# Side-chain chemistry of a minibinder against a bacterial repressor

The target was a transcriptional repressor from bacteria, possibly a single domain of the full protein.

Target sequence: MGAGTAGTGGSWAQVASARLAEAGYRQGGARLAVIELLDGQSCTLTAQEIEDALGDSRRSVGRASVYRILDELEEVGVLTRVELGRGQAGYEPVRPEHHHHHMVCERCGRVEPFDDRALEEAIASVSSSVDFEVTGHDVTLRGLCRRCRLDAG

The binder began as an 84-residue miniprotein.

Starting sequence: QRRAAGLSLRQMKREIREYAREEYDLDSREDRDELIADLEYMLKTGLFFVAGEIYVFDDPKYRGLFRRVKRFVRRIIRRLRRLN

Computed backbone of the complex, before any changes:
Amino acid sequence: MGAGTAGTGGSWAQVASARLAEAGYRQGGARLAVIELLDGQSCTLTAQEIEDALGDSRRSVGRASVYRILDELEEVGVLTRVELGRGQAGYEPVRPEHHHHHMVCERCGRVEPFDDRALEEAIASVSSSVDFEVTGHDVTLRGLCRRCRLDAG
Amino acid sequence: QRRAAGLSLRQMKREIREYAREEYDLDSREDRDELIADLEYMLKTGLFFVAGEIYVFDDPKYRGLFRRVKRFVRRIIRRLRRLN
């Protein structure tokens, strides 16, 4: 949602490719496929979701390749790994101007990303009004995910 | 991801062979190189795939199985490198 408007002069995909090349990784079809998929995304995806989306591509990308390339992208600082609970990790492009927060289900341990423009604006307003150099923030909401809330009946 | 449980050497060998044959064209140098990278990643991380599931082979109970699987994977890597 909105990622398609960020391609001016240096898309995330172009930055990611350059960082991999600087780190000594060869450009290959598998890396390109993963990078292009992620460039179109602004939210957290699991490795399984990435695999499923790549399953429609003209080029097969092995499951180990997906994990290996995600590790490479994280290593070079263009991808962040988010623990989603229950042994699952999510992955999202590092975009300095776009920031996600998390919701944690206290029943099942599910961790879900979220963002909210009004929340970010409120945090920015507070940050600019305090006598303090604010360099970051994290918001975690805790409660019950939809499934656990509905299944509790 | 999942930790190893209830796996046999025969099953692991079969899954690794199927992965290689289903995901790659082994007549292609480029595909052989990518497969080698995958296999080296599996050795480094202990992440292996069985029946569509991912396993992390770090459980001390299965250390003997892990050792034998890793030896098998290294043998495949050597064979692939000889073809390159």
């Amino acid at each position: 949602m909105g990622a398609g408007t960020a391609g001016t002069g240096g898309s995330w995909a172009q930055v990611a490719s350059a960082r991999l090349a600087e780190a000594g990784y060869r450009q290959g079809g598998a890396r390109l496929a993963v990078i292009e998929l992620l460039d179109g995304q602004s939210c957290t995806l699991t490795a399984q979701e990435i695999e499923d989306a790549l399953g429609d591509s003209r080029r097969s990308v092995g499951r180990a390749s997906v994990y290996r390339i995600l590790d490479e992208l994280e290593e070079v600082g263009v991808l962040t790994r988010v623990e989603l609970g229950r042994g699952q990790a999510g992955y999202e492009p590092v975009r300095p101007e776009h920031h996600h927060h998390h919701m944690v289900c206290e029943r099942c341990g599910r961790v879900e990303p979220f963002d909210d423009r009004a929340l970010e604006e409120a945090i920015a307003s507070v940050s600019s009004s305090v006598d303090f150099e604010v360099t970051g923030h994290d918001v975690t909401l805790r409660g019950l995910c939809r499934r656990c809330r509905l299944d509790a009946g | 991801q999942r930790r190893a449980a209830g796996l046999s050497l025969r099953q692991m060998k079969r899954e690794i062979r199927e992965y290689a044959r289903e995901e790659y064209d082994l007549d292609s140098r480029e595909d052989r190189d990518e497969l080698i990278a995958d296999l080296e990643y599996m050795l480094k991380t202990g992440l292996f795939f069985v029946a569509g599931e991912i396993y992390v082979f770090d459980d001390p109970k299965y250390r003997g199985l892990f050792r034998r699987v890793k030896r098998f994977v290294r043998r495949i890597i050597r064979r692939l490198r000889r073809l390159n």

The site on the target comprised two neighboring patches. One included loop residues R26 and G28 and helical residues G29, A30 and R31. The other ran from loop residues S60 to G62 into a helix bearing R63, A64, S65, Y67, R68, D71 and E72.

The starting binder met this surface with Y19 and E23 in helix 1, Y24 in the following loop, E34, A37, D38 and Y41 in helix 2, and F49, G52 and I54 in two strands and their connecting loop.

All structures and binding effects here were computed, and only experiments could confirm them. Each step was compared with the parent sequence, meaning the best design up to that point. Substitutions always refer to the binder.

## Step 1: E30→D

The affinity prediction for E30→D showed no real departure from the parent sequence. The substitution shortened an acidic side chain in helix 2 by one carbon. Neither version held a lasting contact with the target, and E30 was retained.

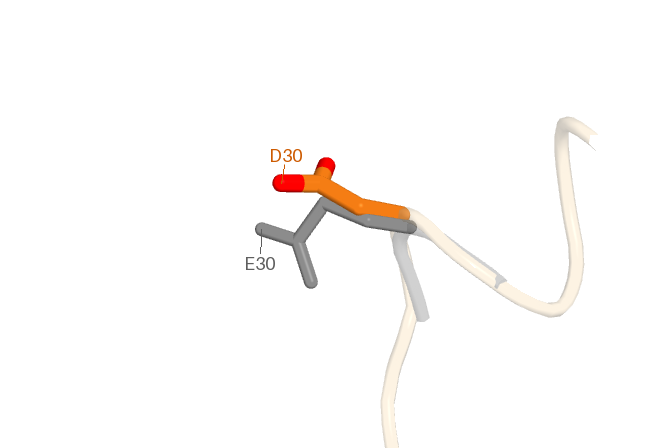
E30→D, with no target residue near enough to draw; close-ups show old side chains in gray, new ones in orange and target residues in blue. In every panel, a dashed line is a polar contact in that particular model; the description keeps to bonds found in a majority of the models.

## Step 2: L47→A

Under L47→A, predicted affinity went down. Neither residue at this loop position engaged the target consistently, so the contacts did not explain the loss. Leucine may have supported the binder's own fold near strand 1, and it was kept.

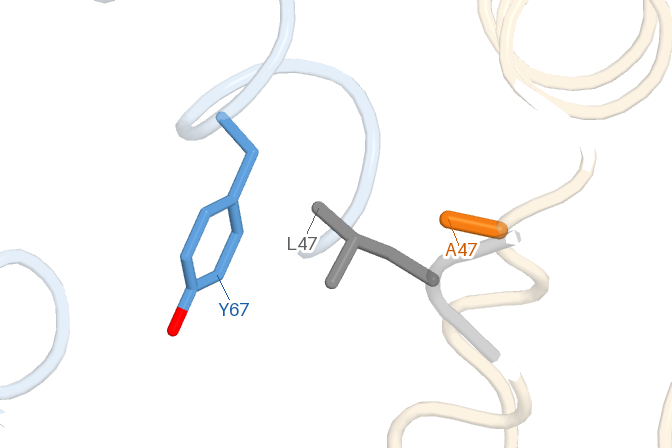
L47→A, with target Y67.

## Step 3: A37→E

The A37→E variant was predicted to bind more strongly than the parent sequence. Alanine, in helix 2, had simply rested against target R68. Glutamate kept that contact and formed salt bridges with target R26, R31 and R68. Binder E30 also gained a hydrogen bond to the backbone of target G29, while binder E34 picked up target R26 and A30.

A carboxylate among three arginines probably outweighed any repulsion from the nearby target E72. This variant became the parent sequence.

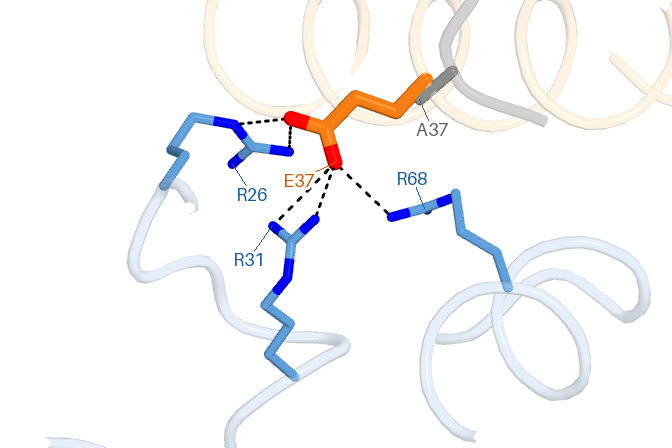
A37→E, with target R26, R31 and R68.

## Step 4: E30→P

With E30→P, the binder was expected to bind more tightly. Proline gave up the hydrogen bond to target G29 and made no lasting contact of its own, and binder D33 stopped leaning on target R26. These losses could not explain a gain. Proline can stabilize the first turn of a helix, so it may have steadied the start of helix 2. P30 was carried forward.

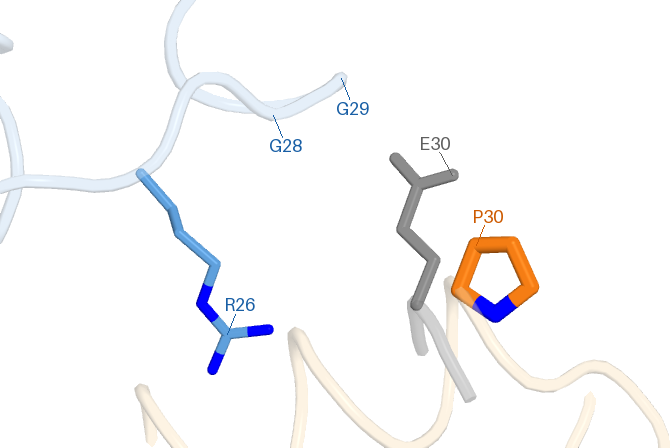
E30→P, with target R26, G28 and G29.

## Step 5: Y19→W

Carrying Y19→W, the binder formed a weaker modelled interaction than the parent sequence did. Tyrosine had hydrogen-bonded from helix 1 to the backbone of target R63 and A64, whereas tryptophan found no stable partner. Binder E23 and Y24 also lost their contacts with target G62 and S65, although binder D33 gained a salt bridge to target R26. The larger ring, lacking a hydroxyl, probably fitted poorly against this backbone. Y19 stayed.

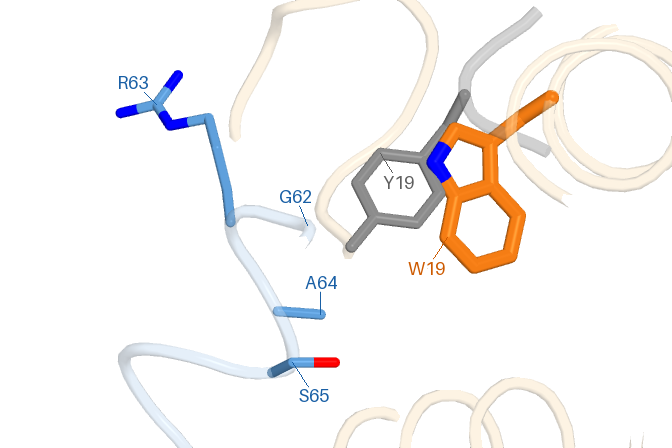
Y19→W, with target G62, R63, A64 and S65.

## Step 6: I54→Y

For I54→Y, the affinity prediction was a decline from the parent sequence. Isoleucine in strand 2 had lain against target Y67, but tyrosine made no persistent contact. A new hydrogen bond from binder E23 to target S60 did not make up the difference. A compact, branched side chain seemed to suit this spot better, and I54 was retained.

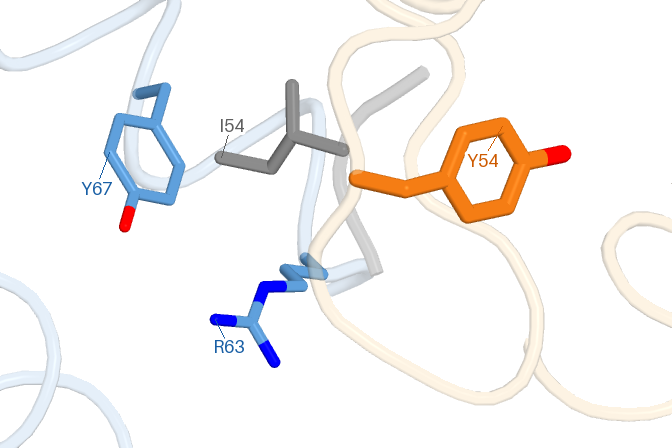
I54→Y, with target R63 and Y67.

## Step 7: E23→D, D33→E, Y41→F and E53→H

Under E23→D, D33→E, Y41→F and E53→H together, computed affinity fell. Binder D23 added a hydrogen bond to target S60, the longer E33 formed a salt bridge with target R26, and position 53 still only grazed target R63. Binder F41 stayed against target Y67 and R68 but lost both the packing and the hydrogen bond with D71. That loss was a plausible cause, though four simultaneous changes left it uncertain. None was kept.

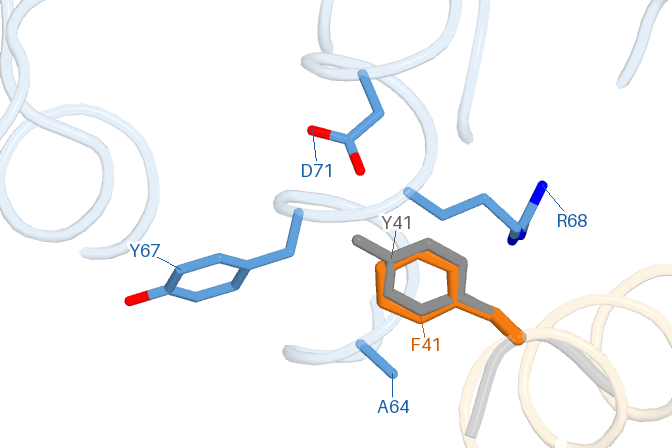
Y41→F, with target A64, Y67, R68 and D71.

## Step 8: E37→Y, D38→N, E53→S and I54→S

The variant with E37→Y, D38→N, E53→S and I54→S was predicted to bind far less strongly than the parent sequence. It could not be placed reliably on the target, so its contacts were unknown. It lacked the two helix 2 carboxylates that had paired with target R68, as well as the nonpolar side chain beside target Y67. Any of these could have mattered, and the set was discarded.

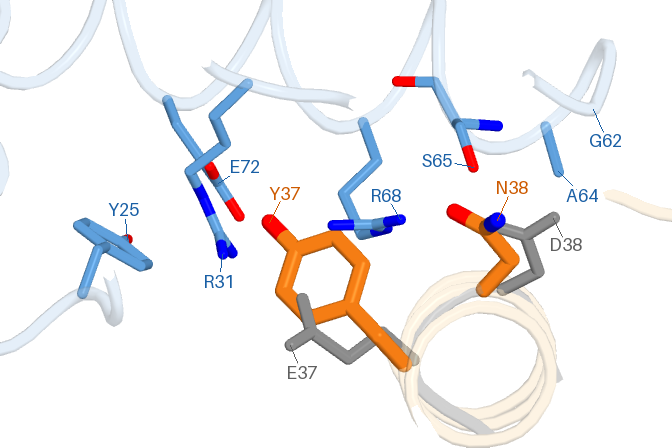
D38→N and E37→Y, with the variant laid onto the earlier design's pose, beside target Y25, R31, G62, A64, S65, R68 and E72.

## Step 9: Y41→F

With Y41→F alone, the binder was expected to bind less tightly. The ring still sat against target Y67, R68 and D71, but the hydrogen bond to D71 disappeared. Because phenylalanine differs only in lacking the hydroxyl, this comparison suggested that the bond added something beyond ring packing. Y41 stayed.

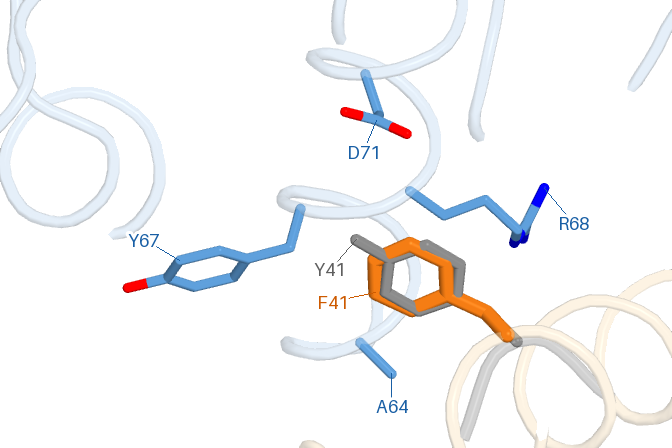
Y41→F, with target A64, Y67, R68 and D71.

## Step 10: E34→V

Carrying E34→V, the binder made a weaker predicted interaction than the parent sequence. Glutamate had contacted target A30 and formed a salt bridge with R68, while valine merely brushed target S65 and R68. Binder E37 no longer sat close to the like-charged target E72, but any relief was insufficient. Losing an acid beside the target's arginines was the likely cost, and E34 was retained.

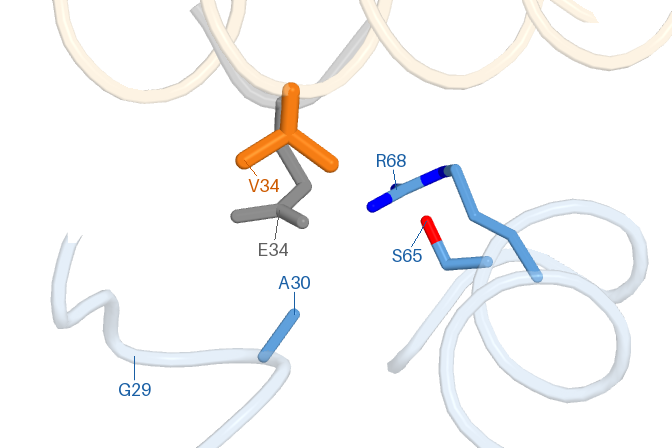
E34→V, with target G29, A30, S65 and R68.

## Step 11: Y19→F, E37→D, F49→W and E53→V

The prediction for Y19→F, E37→D, F49→W and E53→V was a steep decline in affinity, with no trustworthy bound arrangement. The set removed the hydroxyl at position 19, shortened the acid that had reached target R31 and R68, and enlarged the strand 1 ring that had covered target R63, A64 and Y67. Their effects could not be separated, and the parent sequence stood.

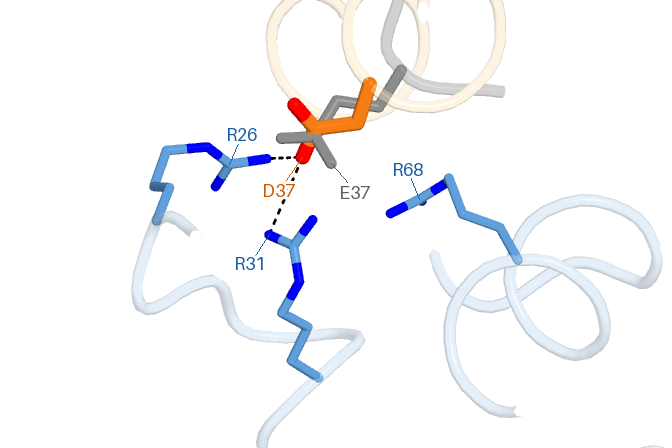
E37→D, with target R26, R31 and R68.

## Step 12: Y19→W, D31→G, E37→A and D58→T

Under Y19→W, D31→G, E37→A and D58→T, predicted affinity dropped sharply, and the binding geometry was left unresolved. Binder D31 and D58 had held no regular target contacts. Tryptophan at 19 and alanine at 37, however, had each fared worse in single comparisons (steps 5 and 3), so both probably contributed. All four were dropped.

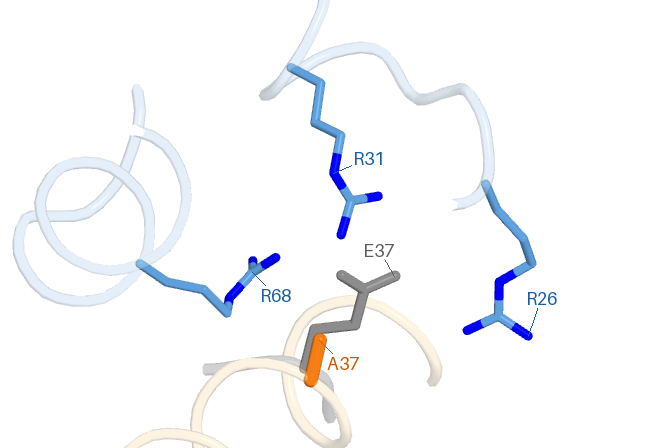
E37→A, with target R26, R31 and R68.

## Step 13: D38→G

The D38→G variant was predicted to bind far less strongly than the parent sequence, and no dependable complex emerged. Aspartate had nestled against target A64 and S65, hydrogen-bonded to both the backbone and side chain of S65, and formed a salt bridge with R68. Glycine offered none of that side-chain chemistry and may also have loosened helix 2. So large an effect from one substitution suggested that D38 was an anchor, and it was kept.

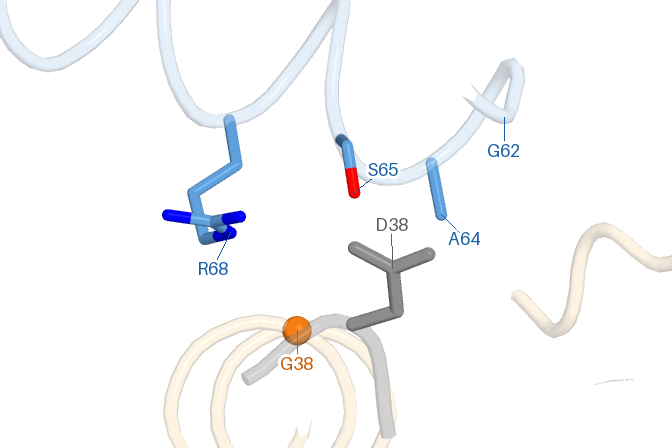
D38→G, with target G62, A64, S65 and R68.

## Step 14: D38→N, Y41→F, F49→M and E53→K

With D38→N, Y41→F, F49→M and E53→K, the binder was expected to bind much less tightly. Neutral N38 still hydrogen-bonded to target S65 and R68, but lost the salt bridge and the bond to the S65 backbone. Binder F41 lost its bond to target D71, and M49 and K53 no longer reached target R63.

Binder Y19, E23 and Y24 also shed contacts, while binder E34 gained a hydrogen bond to target S65. Similar shapes apparently could not replace the original chemistry, though no one substitution could be assigned the whole loss. None was adopted.

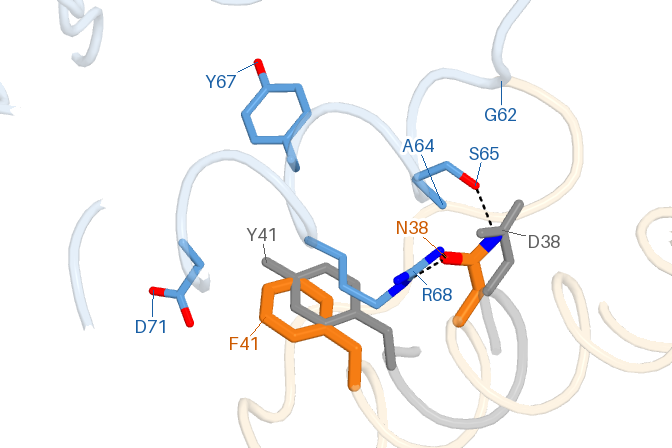
D38→N and Y41→F, with target G62, A64, S65, Y67, R68 and D71.

## Step 15: E15→Y, E18→Q, P30→D and E34→D

Carrying E15→Y, E18→Q, P30→D and E34→D, the binder formed a stronger modelled interaction than the parent sequence. Positions 15 and 18 in helix 1 stayed out of regular contact. Binder D30 formed a salt bridge with target R26, lay against G28 and hydrogen-bonded to the G29 backbone. Binder D34 exchanged target R68 for R26 and added a hydrogen bond to the A30 backbone.

Binder D33 settled against target R26 and the backbone of binder E23 bonded to target S60, while binder I54 slipped off target Y67. The acids gathered around R26 were a plausible source of the gain, but no substitution was isolated. Aspartate at 30 had made no such contacts in step 1, so its surroundings probably mattered. All four entered the parent sequence.

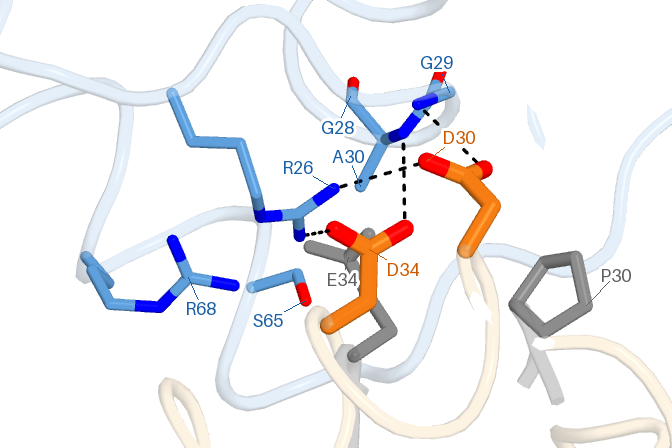
E34→D and P30→D, with target R26, G28, G29, A30, S65 and R68.

## Step 16: L43→I

For L43→I, predicted affinity was essentially that of the parent sequence. The swap preserved size and nonpolar character at a helix 2 position where neither residue engaged the target steadily. L43 remained.

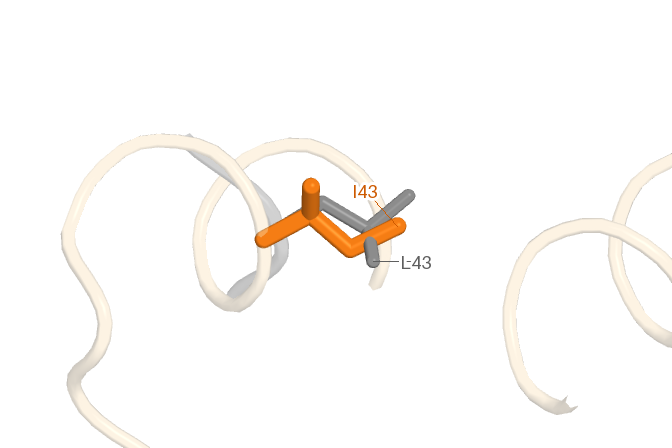
L43→I, with no target residue near enough to draw.

## Step 17: Y19→M, E23→V, Y24→Q and D34→M

Under Y19→M, E23→V, Y24→Q and D34→M, computed affinity went down steeply. The new residues at 19, 23 and 24 lost hold of the target stretch from S60 to S65. Binder M34 still touched target A30, but without the hydrogen bond or the salt bridge to R26.

Binder D30 lost its bond to target G29, and binder D33 and E37 lost contacts with target R26. Renewed contacts from binder G52 and I54 to target R63 and Y67 did not compensate. Polar interactions at both patches had been disrupted together, which probably explained the size of the drop. The set was rejected.

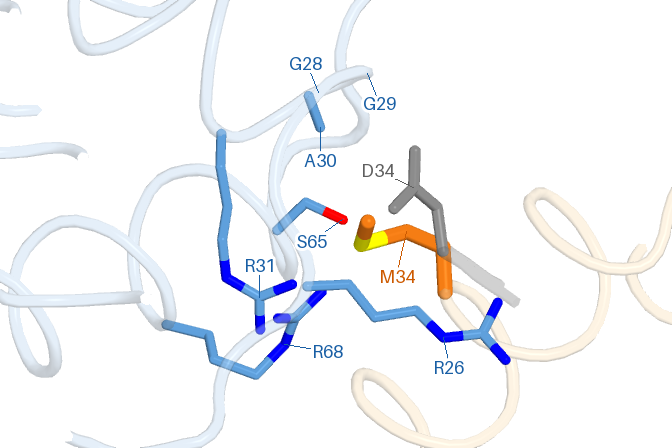
D34→M, with target R26, G28, G29, A30, R31, S65 and R68.

## Step 18: I16→T

The I16→T variant was predicted to bind about as strongly as the parent sequence. Threonine made this helix 1 position more polar, but neither residue had a lasting target contact. I16 was retained.

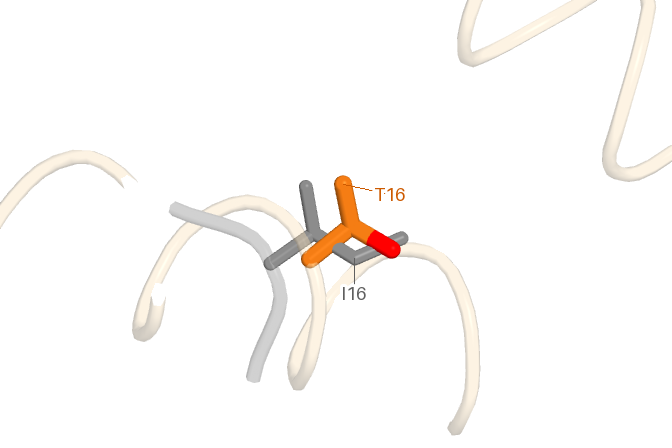
I16→T, with no target residue near enough to draw.

## The resulting design and what the target favored

The best design was the one from step 15, which differed from the start by E15→Y, E18→Q, E30→D, E34→D and A37→E. It was predicted to bind far more strongly than the starting binder, with a confidently modelled interface.

Final sequence: QRRAAGLSLRQMKRYIRQYAREEYDLDSRDDRDDLIEDLEYMLKTGLFFVAGEIYVFDDPKYRGLFRRVKRFVRRIIRRLRRLN

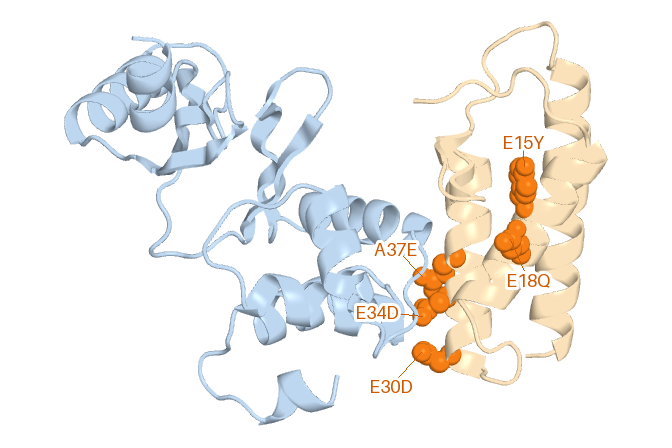
The final complex, with the target in pale blue, the binder in pale orange and side chains that differ from the start as orange spheres.

The predictions favored an acidic face on binder helix 2. D38 appeared to anchor it at target S65 and R68, and E37 reached target R26, R31 and R68. Aspartates at 30 and 34 paired with target R26 and the backbone of G29 and A30, although their benefit was seen only within a group of substitutions.

Around these acids, the predictions favored binder tyrosines at 19, for the backbone of target R63 and A64, and at 41, for target D71. Binder I54 was preferred to tyrosine near target R63 and Y67, and L47 to alanine despite its lack of direct contact. Binder E23, Y24 and F49 also contacted the target, but were never tested alone.

The changes to avoid, on these predictions, were removing the charge at binder positions 34, 37 or 38, deleting the hydroxyl at 41, and placing bulkier rings at 19 or 54.